Client: My target is an ArnR1-like winged helix-turn-helix domain-containing protein. The site is mostly helical, with some loop residues, and my binder is a 78-residue minibinder.

Target sequence: MKRKRSRTDIIHDMLRCILEKNNRIKPTHLMYKSNLSHSQMNLYLEELLKMGLIGKIAEKGKTLIMTTTKGTDFYRQYSQMREFEKTFGLE

Starting binder: DSEEFLERFWEALYAELEALAAELEGEEDEEERARRRRELKNALRWARRNLEGILKQWARARRARAEEDEDEDEDDDD

Predicted starting complex, target first:
Amino acid sequence: MKRKRSRTDIIHDMLRCILEKNNRIKPTHLMYKSNLSHSQMNLYLEELLKMGLIGKIAEKGKTLIMTTTKGTDFYRQYSQMREFEKTFGLE
Amino acid sequence: DSEEFLERFWEALYAELEALAAELEGEEDEEERARRRRELKNALRWARRNLEGILKQWARARRARAEEDEDEDEDDDD
Repeated sequence: MKRKRSRTDIIHDMLRCILEKNNRIKPTHLMYKSNLSHSQMNLYLEELLKMGLIGKIAEKGKTLIMTTTKGTDFYRQYSQMREFEKTFGLE
Repeated sequence: DSEEFLERFWEALYAELEALAAELEGEEDEEERARRRRELKNALRWARRNLEGILKQWARARRARAEEDEDEDEDDDD
């Protein structure tokens, strides 16, 4: 049974989805893969840009989303925290 | 420096988590292992709460800088 995601869980999921798509993903695909509504997507995308965790790339008239170095670092560190939780059966 | 805070947060967190995990793995007494497991769980709960607070403060600090930039842009039109 799926538990409600926290704000940081959602940020982590978005960063994971971007990295899984070779660090280049369309905004509509990111929204879909992250299980976000349009309003959530707009909110979180703006926050991630403001925090400097993601950036936009213009490519052949399309806008793609990528992680920054800080975004990739956040993803790695948060993932390791989640692995501690899983390893010790704490979540 | 919000970015520096986040970096220090991760460093401190993993130093503590690794120490607690090592103590748990080396502990043979079942009651003590249960206590050490609770310590680890509490550390992770506090980490999640602190992380959310850090991100909220980070977002507010970046918004404040954006407002300063807007004020500067208004003065540039003359």

Consultant: Every structure and outcome here is computed from a model of the interface, and none is measured.

Client: R45E+L51S would impair recognition of the target. True?

Consultant: True, predicted recognition is impaired. On binder helix 2, L51 lies against target T8, F74 and Y78, while serine reaches only the two rings. Binder E3 also loses its salt bridge to target K70. Position 45 has no steady contact either way, so lost hydrophobic bulk at 51 is the likelier cause. The start remains the incumbent.

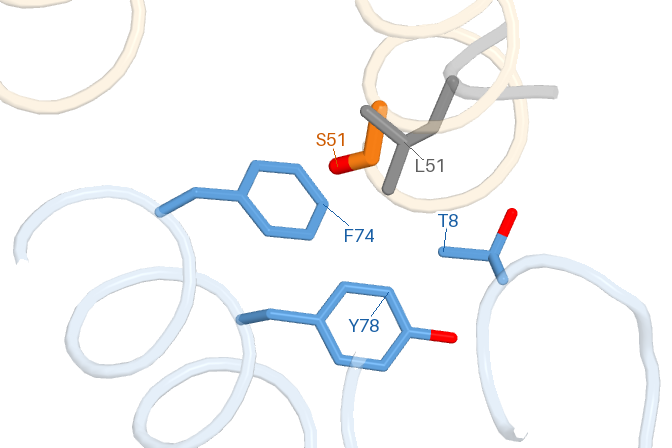
L51S beside target T8, F74 and Y78, with the old side chain gray, the new one orange and target residues blue. Here and below, any dashes link polar atoms that lie close in one sampled model; some don't hold up in repeat predictions, and the text doesn't count them.

Client: How would you describe the impact of K41R+R62G on binding?

Consultant: Positive, most likely, and this candidate becomes the incumbent. On helix 2, R41 keeps the contact with target L90. Glycine at 62 gives up packing against target K50 and M51 and a hydrogen bond to the K50 backbone, but removes a positive charge near target K70. Relieving that repulsion may help, though neither substitution is tested alone.

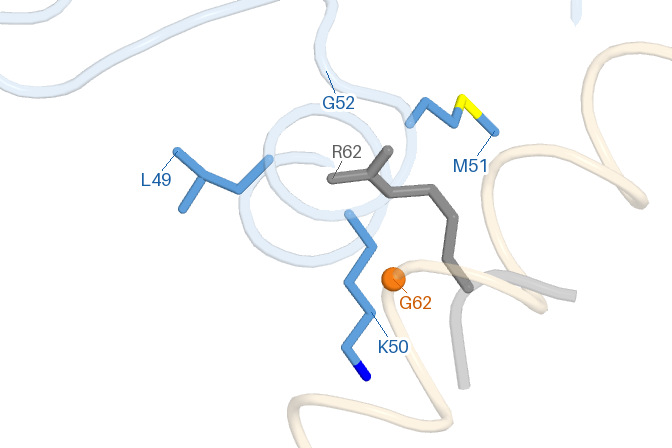
R62G with target K50 and M51.

Client: Is A21N+R41Y+E52L something I'd regret ordering, binding-wise?

Consultant: Probably; predicted binding gets far worse. In the incumbent, A21 meets target F84 and F88, R41 meets target L90, and E52 meets target T8. The candidate has no reliable placement, so its contacts are unknown. Asparagine may be too large and polar beside the two phenylalanines.

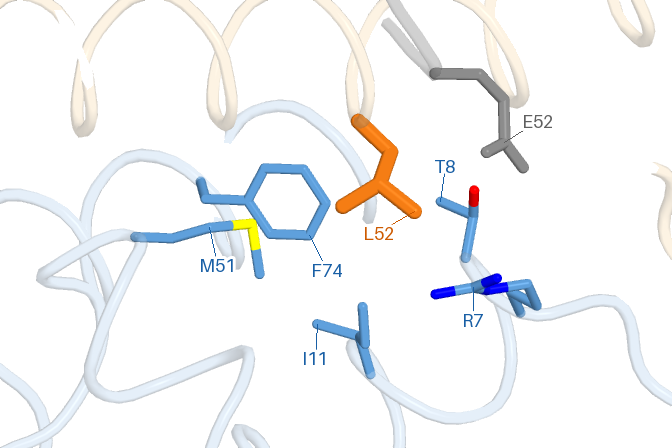
E52L with target R7, T8 and F74.

Client: After E23L+L24Y+W58Y, does the binder attach better than before?

Consultant: Yes, it is predicted to attach better, and all three carry forward. On helix 1, position 23 has no steady partner, while Y24 still meets target F88, perhaps benefiting from aromatic pairing. On helix 2, Y58 keeps target M51 but drops the tryptophan's contacts with L53 and K70. Binder R37 gains a hydrogen bond to the backbone of target G89.

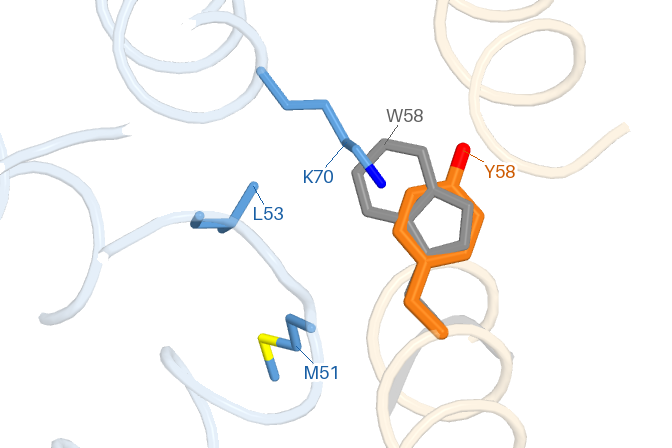
W58Y with target M51, L53 and K70.

Client: Is R37E+E52S worth synthesizing if my goal is tighter binding?

Consultant: No, it is expected to bind worse. Binder R37 donates hydrogen bonds to the target backbone at F88 and G89. Glutamate still touches target L90 but cannot donate those bonds, a plausible cause. S52 only grazes target R7, where E52 rests in the incumbent.

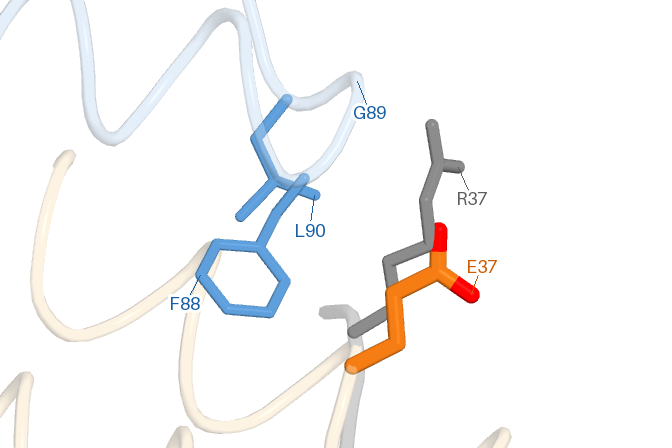
R37E with target F88, G89 and L90.

Client: Should L13I+R45E+E67R be avoided?

Consultant: Yes, modelled binding drops. L13 on helix 1 reaches target M81, and the differently branched isoleucine does not. That may be the cost, since binder positions 45 and 67 have no steady contact before or after.

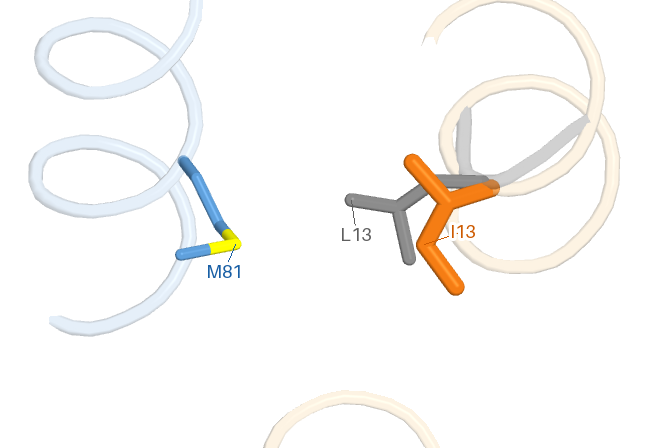
L13I with target M81.

Client: E3K+E52A would impair recognition. True?

Consultant: Not true; predicted recognition stays steady, and the incumbent stays too. Binder position 3 lets go of target K70, and position 52 trades target R7 for a faint touch on T8. Neither glutamate seems essential.

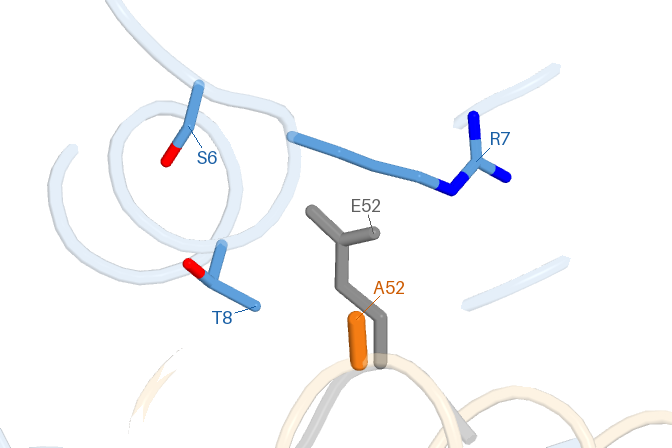
E52A with target S6, R7 and T8.

Client: What impact would L44K+L51W have on binding?

Consultant: Strongly negative, by prediction. The incumbent's L44 sits against target M81, E85 and L90, and its L51 against target Y78. No dependable complex emerges for the candidate. Lysine may bury a charge and tryptophan may crowd the interface, but these effects can't be separated.

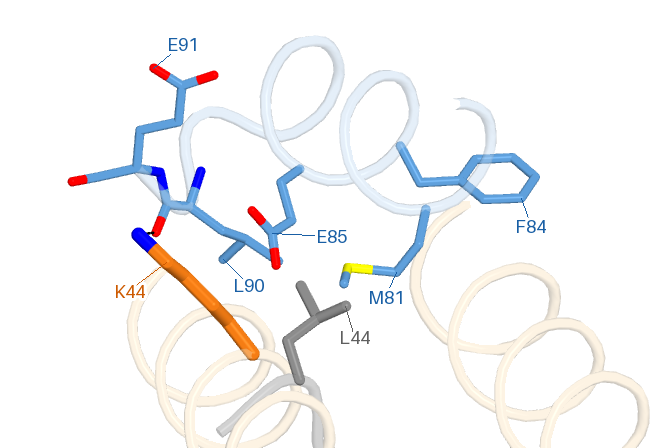
L44K with target M81, F84, E85 and L90.

Client: Would I regret ordering E3V+Y14H+L17H?

Consultant: Probably; computed binding gets much worse. Binder Y14 hydrogen bonds to the backbone of target Q77 and M81 and lies against Q80 and M81. H14 bonds to Q77 and keeps Q80 but loses M81. H17 still meets target F84, while V3 just brushes target K70. Two histidines may be too polar for this face of helix 1.

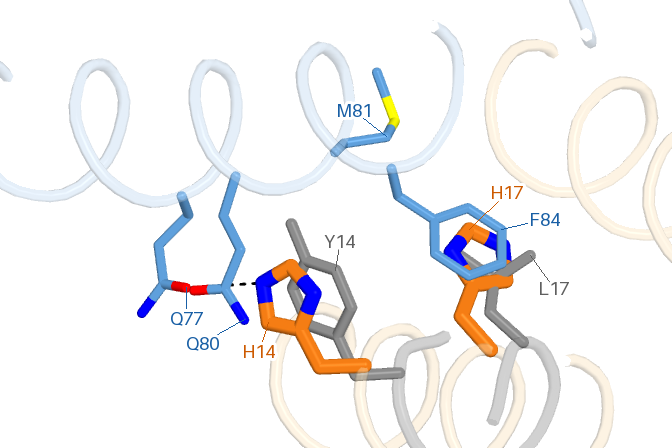
Y14H+L17H with target Q77, Q80, M81 and F84.

Client: Could you say whether the binder attaches better after Y14L+L51S+E52P?

Consultant: It attaches far less well in the model. L14 touches target Q77 and Q80 without the tyrosine's hydrogen bonds. Position 51 shifts from target Y78 to T8, P52 loses target R7, and binder R48 loses its hydrogen bond to Y78. Proline beside serine could distort helix 2, but no single substitution can be blamed.

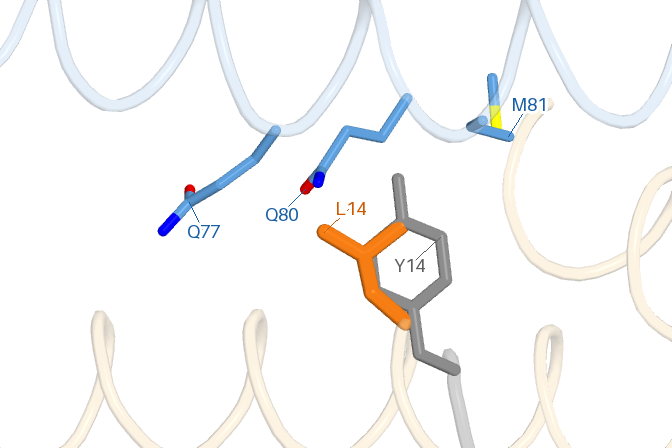
Y14L with target Q77, Q80 and M81.

Client: For tighter binding, is R48L+Y58F worth making?

Consultant: No, it is predicted to bind far worse. Binder R48 forms salt bridges with target D9 and E85 and a hydrogen bond with Y78. Leucine touches target Y78 and M81 but offers none of those polar links, which likely matters most. Binder Y14 also loses its hydrogen bonds, although F58 adds contacts with target L53 and K70.

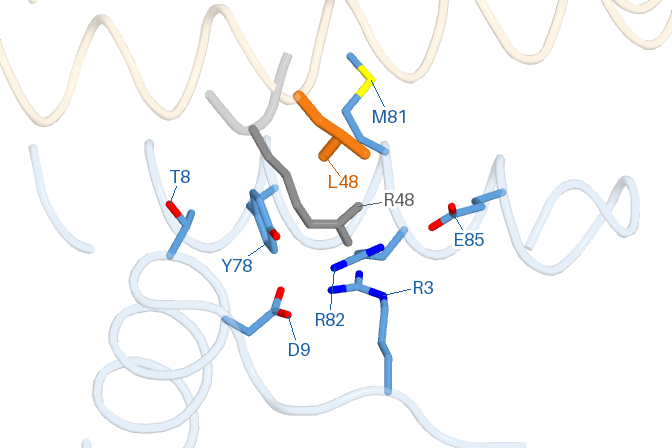
R48L with target D9, Y78, M81 and E85.

Client: Should I avoid L17F+L55E?

Consultant: Yes, expected binding drops sharply. In the incumbent, L17 meets target F84, and L55 on helix 2 meets target M51 and F74. The candidate can't be placed with confidence. A carboxylate against that hydrophobic pair seems costly, and phenylalanine at 17 might also be too bulky.

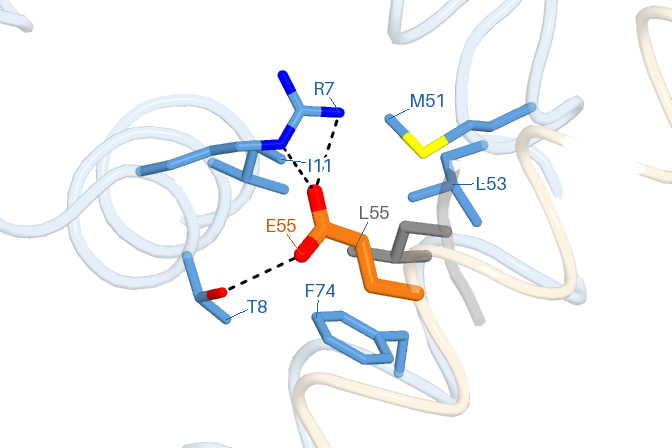
L55E with target M51 and F74.

Client: W10Q+L55F would impair recognition of the target. True?

Consultant: True, and severely, by prediction. W10 on helix 1 spans target F74, Q77, Y78 and M81, whereas glutamine keeps only Q77, adding a hydrogen bond there. F55 keeps target F74 but exchanges M51 for D73, and binder R48 loses its links to target D9 and Y78. Losing the broad indole surface may unsettle the fit, as may extra bulk at 55.

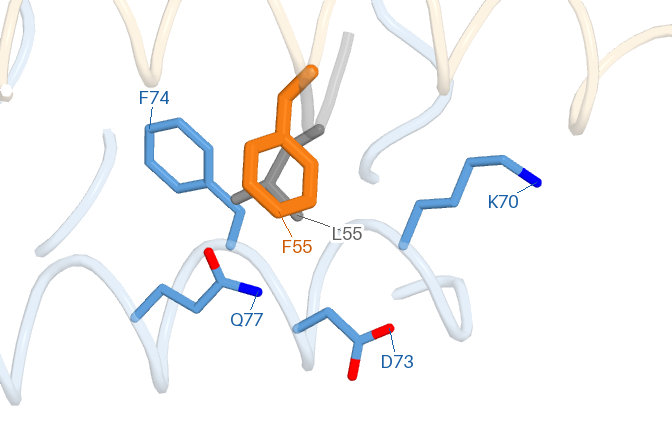
L55F with target D73 and F74, the old binder laid onto the new pose.

Client: How would you describe the effect of A47E+L51Q?

Consultant: Very negative for predicted binding. The incumbent's A47 lightly touches target M81, and its L51 rests on target Y78. With no trustworthy arrangement for the candidate, I can only infer that this hydrophobic patch disfavors charged and polar side chains.

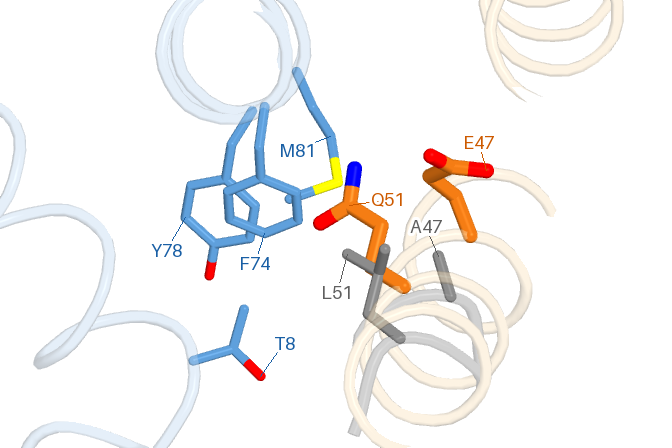
A47E+L51Q with target F74, Y78 and M81.

Client: Is L17I+E25L an order I'd regret?

Consultant: No, it improves predicted binding and becomes the incumbent. Both helix 1 positions keep their partners, target F84 for 17 and target F88 for 25, so the contacts alone don't explain the gain. Leucine may suit an aromatic neighbor better than glutamate does.

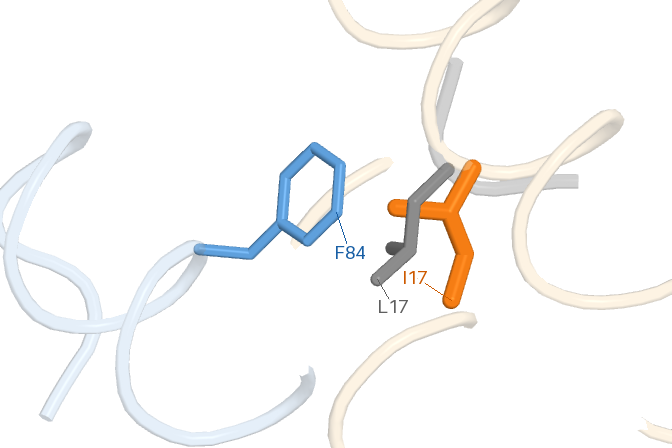
L17I with target F84, the old binder laid onto the new pose.

Client: Does the binder attach better after Y14L+R45E+I54A?

Consultant: Yes, it attaches better in the model, and all three are kept. L14 retains target Q80 and F84 but loses Q77 and M81, hydrogen bonds included. Positions 45 and 54 have no steady contact either way. Elsewhere, binder W10 gains a hydrogen bond to target Q80, binder E11 a salt bridge to target R76, and binder A47 packing against target M81, which may compensate. Y14L and R45E also appear in losing candidates, so a combination's failure doesn't condemn each member.

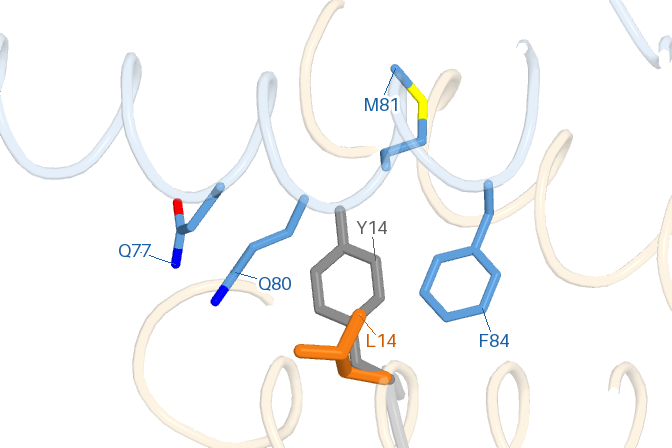
Y14L with target Q77, Q80, M81 and F84.

Client: Is L25N+A59N worth synthesizing for tighter binding?

Consultant: No, computed binding is far worse. The incumbent's L25 touches target F88 and its A59 touches target M51, at opposite ends of the site. The candidate's position is uncertain, but polar amides plausibly weaken either hydrophobic contact.

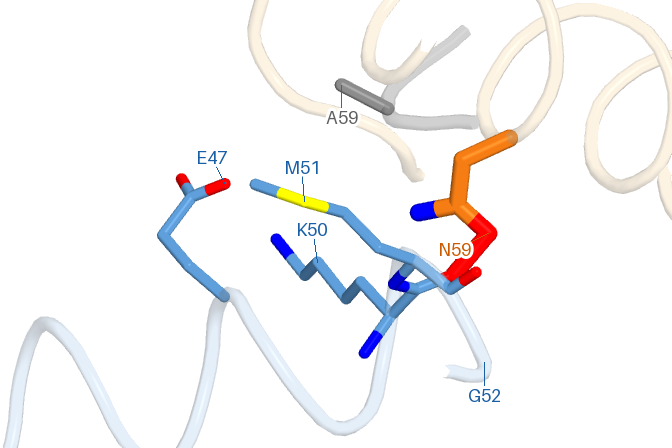
A59N with target K50 and M51.

Client: Should L6H+E18Q+L51S be avoided?

Consultant: Yes, predicted binding drops. Binder L51 now reaches target F74, Q77, Y78 and M81, and serine keeps only the rings. H6 loses a faint contact with target Q77, Q18 keeps target F84, and binder E11 loses its salt bridge. Every candidate with L51S loses, which implicates it without isolating it.

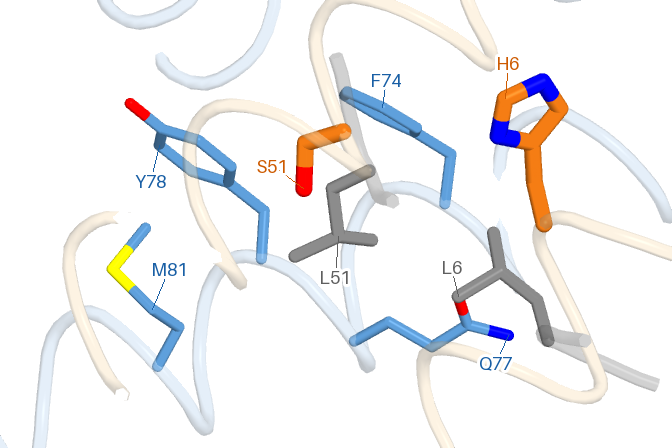
L6H+L51S with target F74, Q77, Y78 and M81.

Client: Which design is best overall?

Consultant: The incumbent, carrying Y14L+L17I+E23L+L24Y+E25L+K41R+R45E+I54A+W58Y+R62G. It is predicted to bind far better than the start, with a confidently modelled interface.

Final binder: DSEEFLERFWEALLAEIEALAALYLGEEDEEERARRRRELRNALEWARRNLEGALKQYARAGRARAEEDEDEDEDDDD

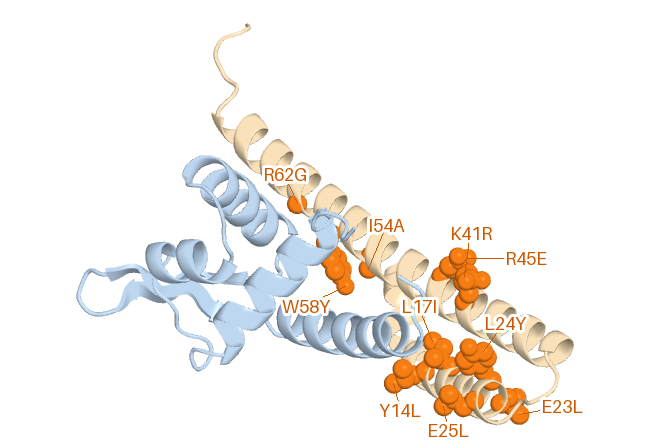
The final complex, target pale blue and binder pale orange, with side chains that differ from the start as orange spheres.

Client: What does this target want from a binder?

Consultant: The predictions favor a hydrophobic face across both helices. Binder L14, I17, A21, Y24, L25, L40 and L44 cover target F84, F88 and L90. Binder A47, L51, L55, Y58 and A59 cover target M81, Y78, F74 and M51, with binder W10 alongside on target Q77.

They also favor arginine at binder 37, for the target's loop backbone, and at 48, for target Y78 and E85. Binder positions 3 and 52 look more forgiving, and 14 needn't form hydrogen bonds.

They disfavor polar or charged replacements in the hydrophobic face, especially at 21, 25, 44, 47, 51, 55 and 59, along with proline in helix 2 and perhaps positive charge near target K70. Since every candidate combines substitutions, each of these preferences remains an inference.